# Editing a nanobody against a bacterial transcriptional regulator

The starting design is a 126-residue nanobody that sits against a largely helical surface of a bacterial transcriptional regulator, with CDR2 at the center of the interface. Every structure and binding outcome here comes from computation rather than experiment.

Target: MTTRTENVFSIAEKVLGCKWMLQILHHISKNVNRPSALERAIPGLTTKVLNERLRTLLRFGILEKNSFRESPPRVEYRLTRFGRRLVSILEQLEALQHEIARSNSEQRRSS

Starting nanobody, numbered sequentially along the chain: QVQLQESGGGLVAAGGSLRLSCAASGNTISTYWVGWYRQAPGKERELVASIGVLGVTFYADSVKGRFTISRDNAKNTVYLAMASLKPEDTAVYYCAAAGYRSRGGYRSRPEAYDYWGQGTQVTVSS

A model of the two together, with the target as the first chain:
């Protein structure tokens, strides 16, 4: 199925539901953007799974692929404008989770 | 299942710096929400800082601007850099991890840390 029929909620469901997606996006956002560097940055992530995740992220328009004119060719991935906006939303979800954790800790310490 | 071991504690003069490490084994730390707690004698354990899988951080008001939490997934380690240390920072420091993913999703109580280290003593002399 092509990405032109998928909405943002369906895309977010896939990103949140697939192992390694958040770790890949985090590291790409910090300029760890070559496949081999991602494998080194994320222990337990195999080449096969990484390629599957990258293909999915390209199909959703979250990432774009850049090829360098070198010998041998080098490939880098970067967040698109849409991808940067999606990652920002996911970061806000983490911030909200910190708020829940802080509130629970304060209730236990206060009488 | 992950095992955690803290290191880097010790005795330091007020105004000094220390860097605590929380080394993980048995599983990748990259999928865990990690927090640093501390417990001073006669006091309850308190949350000092935490970091999520996307690298978003939280700090207790008492340490904001002085402490920095970070994660290095390649080294399977989370750090707490402590600067401008005060005698009030004297405590046993613990790292803790919570898996906020479970069978195909998220844990219902991510603030309920499942795994704890044994702690490392930090003593700040005046």

In CDR2, Val53, Leu54 and Val56 lie across the target's Leu22, Leu90, Glu91, Glu94 and Ala95, and each hydrogen-bonds through its backbone to the target's Glu94. The nanobody's Trp33, Ser50 and Phe58 gather around the target's His98, while CDR3 reaches the target's Leu16, Leu22, Ala101 and Asn104.

Each mutant is built on, and compared with, the best design so far, which I call the working design. Edited residues always belong to the nanobody.

## 1. Leu54Tyr, Thr57Asn, Arg101Lys

Leu54 nestles among the target's Leu22, Leu90, Glu91 and Glu94. Thr57 grazes the target's His98, and Arg101 hydrogen-bonds to its Leu16 backbone.

This mutant ranks far worse and yields no reliable pose. A rigid tyrosine ring may not fit where leucine does, though the other edits could also be responsible.

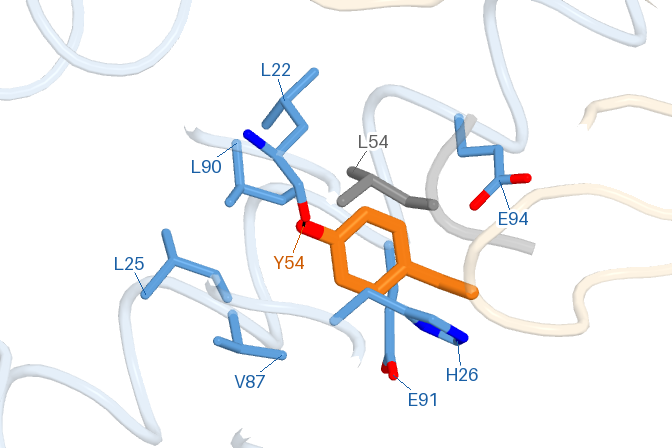
Leu54Tyr near the target's Leu22, His26, Leu90 and Glu94, with the old side chain gray, the new one orange and target residues blue. Here and below, any dashes link polar atoms that lie close in one sampled model; the text follows the consensus of the predictions, so the two can differ.

## 2. Gly52Arg, Phe58Arg, Tyr100Phe

Gly52 lightly brushes the target's Glu94 and His98. Phe58 rests on the target's His98 and Arg102, and Tyr100 on its Leu22.

The combination is predicted to destabilize the complex greatly, and no convincing placement emerges. Arginine at 58 might repel the target's Arg102, but this mutant cannot separate the three effects.

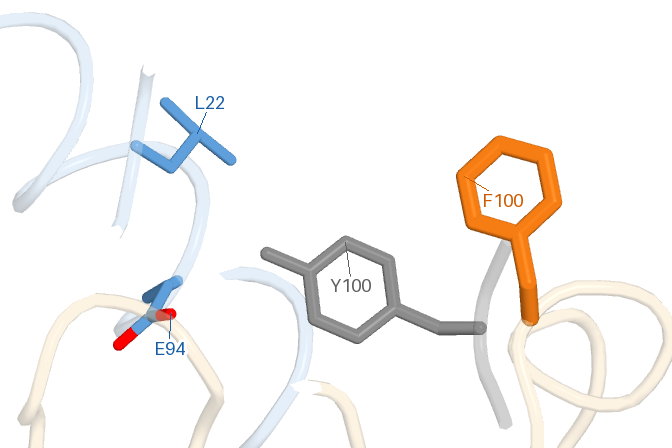
Tyr100Phe beside the target's Leu22 and Glu94.

## 3. Gly52Arg

Here Gly52, with its faint contact to the target's Glu94 and His98, changes alone.

The edit is computed to be strongly unfavorable, leaving the pose uncertain, and could by itself account for the previous result. A nearby glutamate might seem to invite arginine, but there is probably no room for it where this loop hugs the helix.

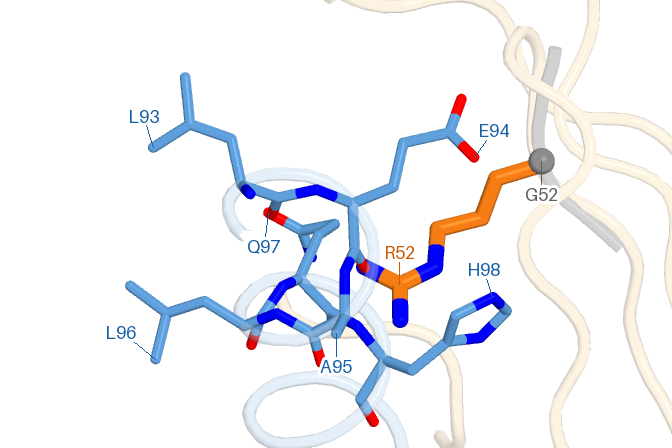
Gly52Arg beside the target's Glu94, Gln97 and His98.

## 4. Val56Leu, Phe58Asn, Tyr106Phe

Val56 lies against the target's Glu91, Glu94 and Ala95, and Phe58 against its His98 and Arg102. Tyr106 only skims the target's Leu16.

Together these rank much worse, with no dependable binding geometry. Leucine may be too long for valine's shallow seat, although no edit is isolated. The starting nanobody remains the working design.

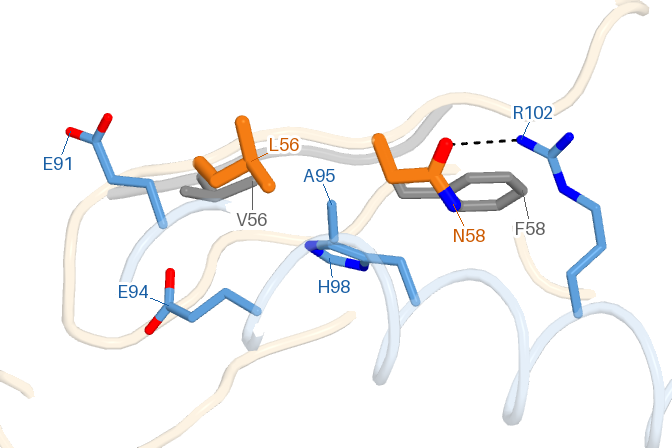
Val56Leu and Phe58Asn near the target's Glu91, Glu94, Ala95, His98 and Arg102.

## 5. Arg109Tyr

The nanobody's Arg109, in CDR3, has no consistent contact with the target.

Tyrosine here is predicted to stabilize the complex, so it enters the working design. It makes no lasting contact either, and the nanobody's Arg101 loses its hydrogen bond to the target's Leu16. The contacts do not explain the gain, which might reflect a change in loop shape or charge.

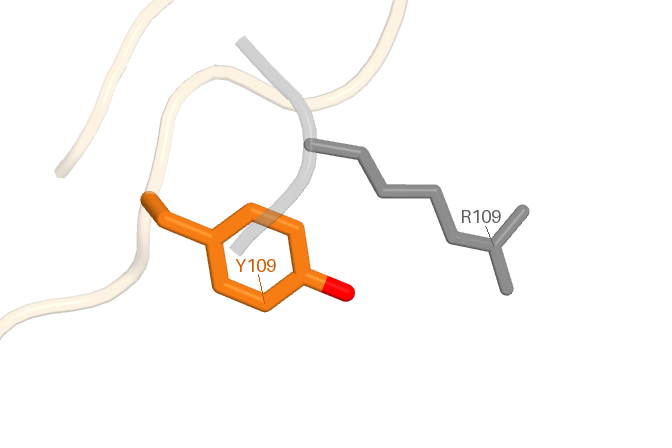
Arg109Tyr, with no target residue close enough to be drawn.

## 6. Leu54Met, Phe58Pro, Tyr106Asn

Leu54 touches the target's Leu22, His26, Leu90, Glu91 and Glu94. Phe58 covers the target's His98 and Arg102, while Tyr106 now has no regular partner.

The set is computed to be favorable, and all three edits are carried forward. The pose shifts, with Met54 keeping leucine's contacts and Pro58 retaining only the target's His98. Asn106 packs on that histidine and hydrogen-bonds to the target's backbone at His98 and Ile100.

Elsewhere, Gly55 gains a backbone hydrogen bond to the target's Glu94, while Val56 loses one to the target's His98 and Asn73 loses its bond to the target's His27. Asparagine's amide suits exposed backbone at a helix end, which is a plausible but unisolated source of the gain.

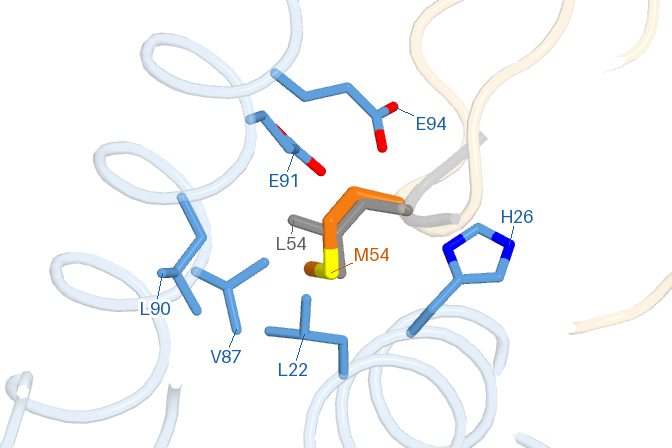
Leu54Met among the target's Leu22, His26, Leu90, Glu91 and Glu94.

## 7. Trp33Phe, Met54Leu, Tyr109Thr

Trp33 spans the target's Glu94, Gln97 and His98, and Met54 sits between its Leu22 and Leu90. Tyr109 now leans on the target's Arg102.

This mutant ranks far below the working design. Leu54 keeps methionine's contacts, but Phe33 no longer reaches the target's Glu94 and Thr109 lets go of its Arg102. The nanobody shifts, gaining framework contacts while Ser30, Gly55 and Val56 lose backbone hydrogen bonds. Shrinking two aromatic side chains may remove support for the earlier pose.

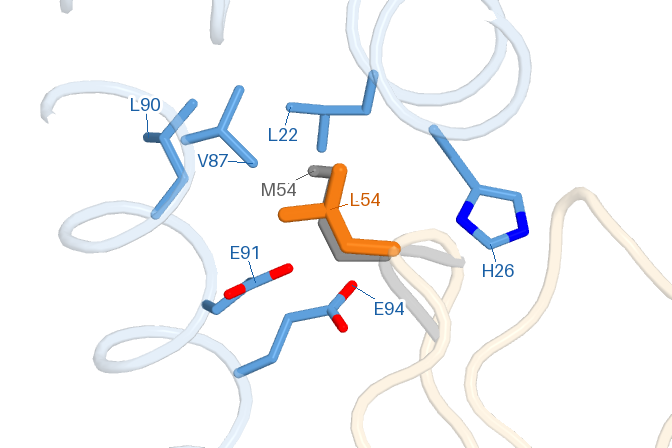
Met54Leu among the target's Leu22, His26, Leu90, Glu91 and Glu94.

## 8. Gly52Ser

Gly52 makes only glancing contact with the target's Glu94.

The swap is predicted to destabilize the complex severely, and no trustworthy pose results. Since small serine fails as arginine does, the position probably needs glycine's lack of a side chain or its backbone freedom.

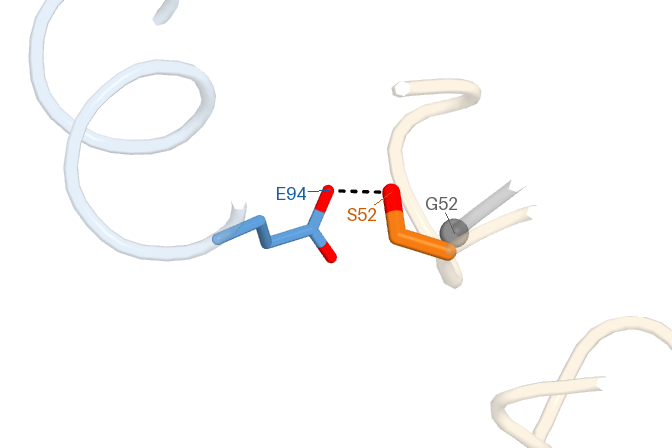
Gly52Ser next to the target's Glu94.

## 9. Thr31Asn, Ser50Asn, Ala112Ser

Thr31 just brushes the target's Trp20 and Gln23, Ser50 hydrogen-bonds to its His98, and Ala112 has no steady partner.

The mutant ranks better and becomes the working design. Asn31 hydrogen-bonds to the target's Gln23, Asn50 packs on its His98 in place of the old bond, and Ser112 stays unengaged. In CDR3, Asn106 adds a backbone pairing with the target's Ala101 and contact with its Arg102, while Arg107 leaves the target's His98. The new amide pairing and closer CDR3 fit may both help, but credit belongs to the set.

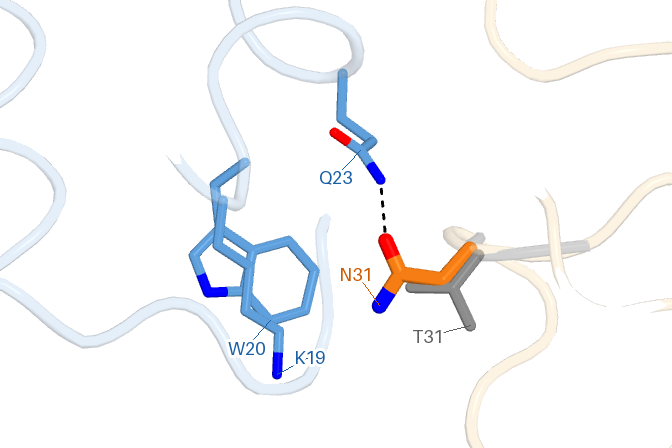
Thr31Asn near the target's Lys19, Trp20 and Gln23.

## 10. Gly55Ile

Gly55 hydrogen-bonds through its backbone to the target's Glu94.

Isoleucine is computed to be highly unfavorable, and the complex has no well-defined pose. A branched side chain likely resists the turn that presents CDR2's backbone to the glutamate.

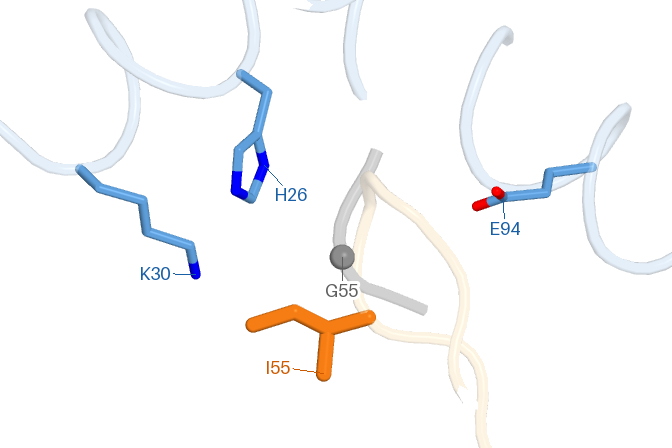
Gly55Ile near the target's His26, Lys30 and Glu94.

## 11. Ser108Leu

Ser108 hydrogen-bonds to the target's His98.

With leucine, the design ranks far worse and cannot be placed reliably. Losing the hydroxyl while adding bulk probably spoils a tight polar contact.

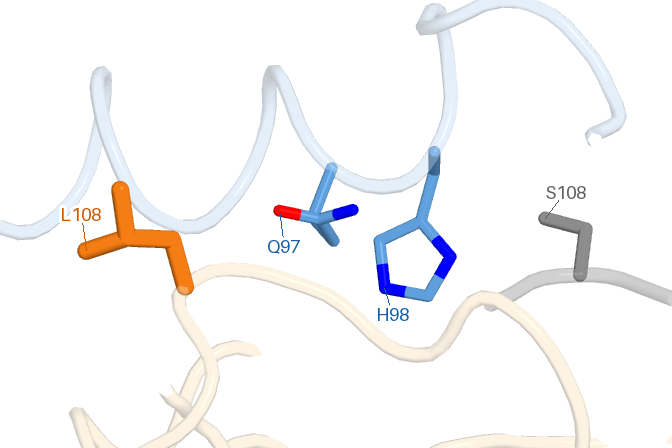
Ser108Leu beside the target's Gln97 and His98.

## 12. Val53Thr

Val53 packs against the target's Leu22 and Gln23, and its backbone bonds to the target's Glu94.

A large destabilization of the complex is predicted, with no credible pose. Threonine has nearly valine's shape, so the likely cost is putting a hydroxyl against the target's nonpolar Leu22.

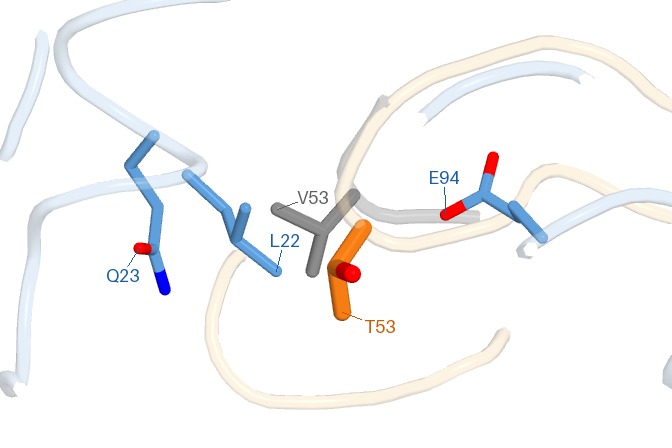
Val53Thr near the target's Leu22, Gln23 and Glu94.

## 13. Gly52Ser, Val53His, Gly105His

Gly52 skims the target's Glu94, Val53 rests on its Leu22 and Gln23, and Gly105 makes a backbone hydrogen bond to its Gln97.

The trio is computed to be very unfavorable and leaves the pose unresolved. Gly52Ser already does this alone, so little can be learned about either histidine.

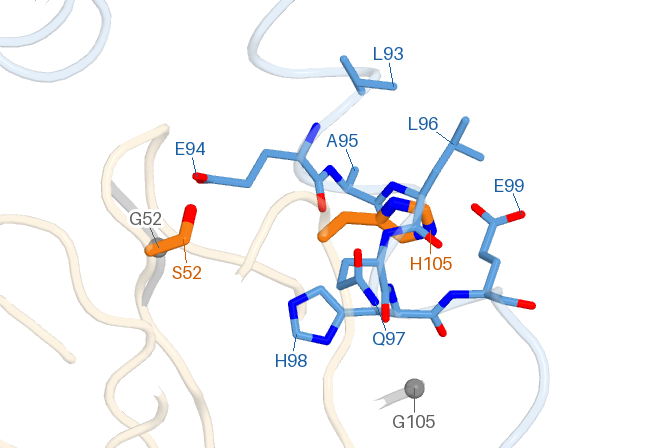
Gly105His and Gly52Ser along the target's helix from Leu93 to Glu99.

## 14. Gly105Gln

Gly105, whose backbone bonds to the target's Gln97, now changes alone.

This mutant ranks worse, though it keeps a pose. Gln105 preserves the backbone bond, but Asn106 loses its hold on the target's Ala101 and Arg102, and Asn50 comes off the target's His98. The added side chain seems to nudge neighboring residues out of position.

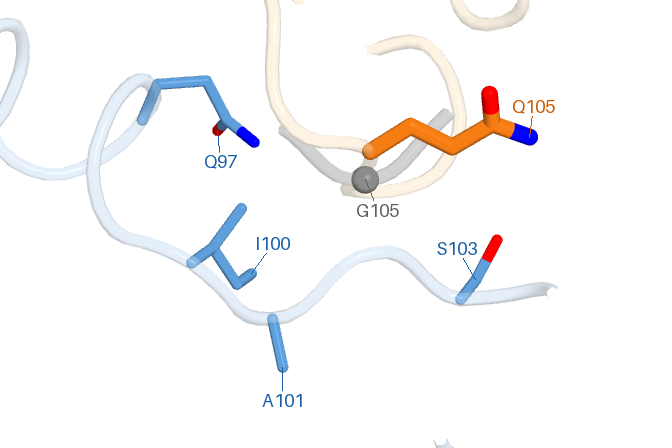
Gly105Gln near the target's Gln97, Ile100, Ala101 and Ser103.

## 15. Ser30Arg, Gly105His, Tyr109Asn

Ser30 and Gly105 make backbone hydrogen bonds to the target's Gln23 and Gln97, respectively. Tyr109 lies against the target's Arg102.

These edits are predicted to destabilize the complex sharply, and no clear pose survives. Histidine at 105 may disturb CDR3 as glutamine appears to, but the other edits could contribute.

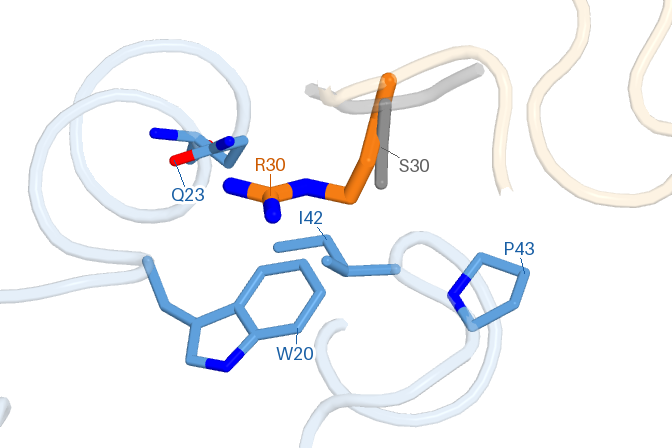
Ser30Arg near the target's Trp20, Gln23, Ile42 and Pro43.

## 16. Asn31Trp, Trp33Asn, Ser108Leu

Asn31 hydrogen-bonds to the target's Gln23, Trp33 covers its Glu94 and Gln97, and Ser108 bonds to its His98.

The result ranks far worse, without a reliable placement. Ser108Leu is damaging enough on its own, so any cost from the CDR1 edits is hidden.

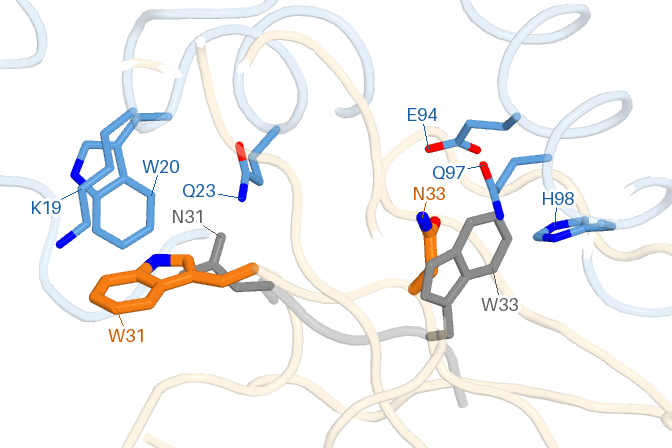
Asn31Trp and Trp33Asn near the target's Trp20, Gln23, Glu94 and Gln97.

## 17. Val53Phe, Asn106Arg, Ser108Phe

Val53 touches the target's Leu22 and Gln23. Asn106 engages the target from His98 to Arg102, and Ser108 bonds to the same histidine.

The combination is computed to be deeply unfavorable, with the pose left in doubt. All three edits enlarge closely engaged residues, so crowding is plausible, though no single culprit stands out.

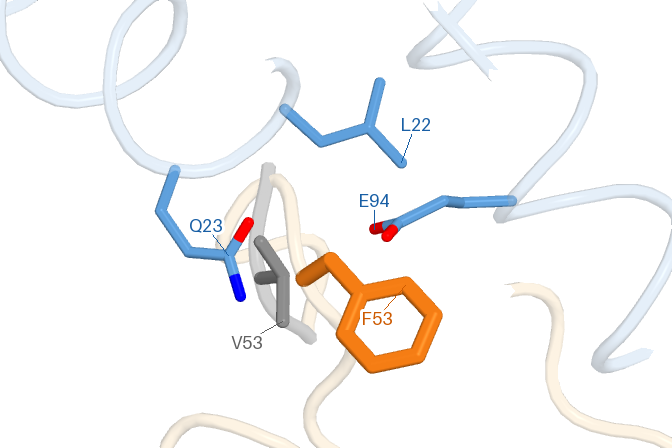
Val53Phe near the target's Leu22, Gln23 and Glu94.

## 18. Gly52Phe, Tyr100Ala, Glu111Arg

Gly52 grazes the target's Glu94, and Tyr100 hydrogen-bonds to that glutamate while packing on the target's Leu22. Glu111 forms a salt bridge with the target's Arg102.

This mutant ranks much worse and has no convincing pose. Each edit is suspect: one adds bulk at a sensitive glycine, one removes a contacting ring, and one sets like charges together.

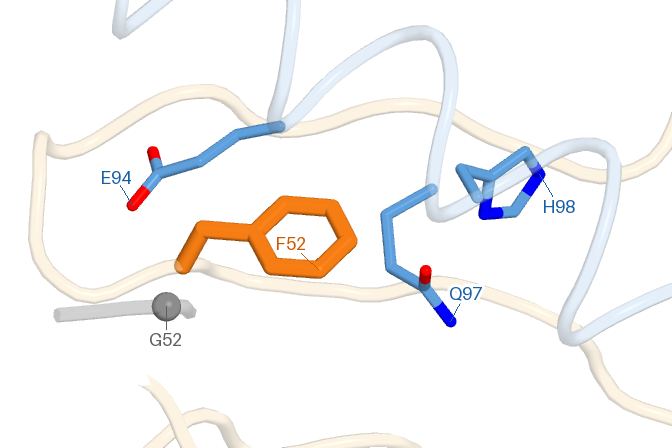
Gly52Phe near the target's Glu94, Gln97 and His98.

## What this target wants from a binder

The best design overall is mutant 9, carrying Thr31Asn, Ser50Asn, Leu54Met, Phe58Pro, Tyr106Asn, Arg109Tyr and Ala112Ser. It ranks far better than the start, and its interface is predicted with confidence.

Final nanobody: QVQLQESGGGLVAAGGSLRLSCAASGNTISNYWVGWYRQAPGKERELVANIGVMGVTPYADSVKGRFTISRDNAKNTVYLAMASLKPEDTAVYYCAAAGYRSRGGNRSYPESYDYWGQGTQVTVSS

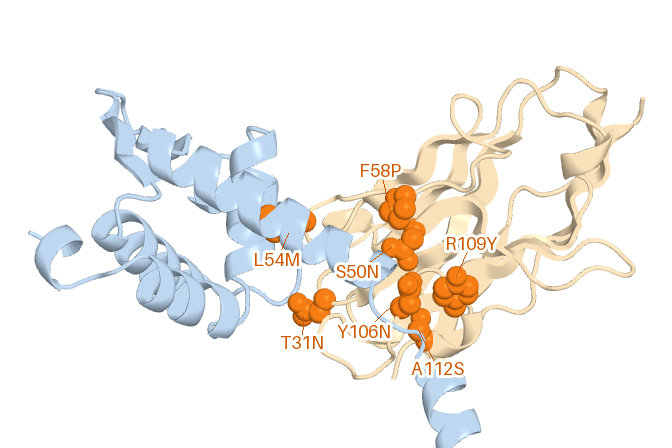
The final complex, with the target pale blue, the nanobody pale orange and side chains that differ from the start as orange spheres.

The predictions favor a compact CDR2 whose backbone, from 53 to 56, hydrogen-bonds to the target's Glu94. Single edits support glycine at 52 and 55 and nonpolar valine at 53. A flexible hydrophobic residue at 54 reaches the target's Leu22 and Leu90, with methionine and leucine making the same contacts.

In CDR3, they favor small residues around the target's Gln97 and His98: glycine at 105, serine at 108 and, on less direct evidence, asparagine at 106. Tyr109 and Glu111 meet the target's Arg102. The nanobody's aromatic Trp33 and Tyr100 flank the target's Glu94, and Asn31 offers an amide to the target's Gln23, though none of these three is tested alone.

The predictions argue against side chains at those glycines, a polar group at 53, and hydrophobic bulk at 108. Above all, light contact does not imply spare room: Gly52 hardly meets the target, yet every mutant that replaces it ranks far worse.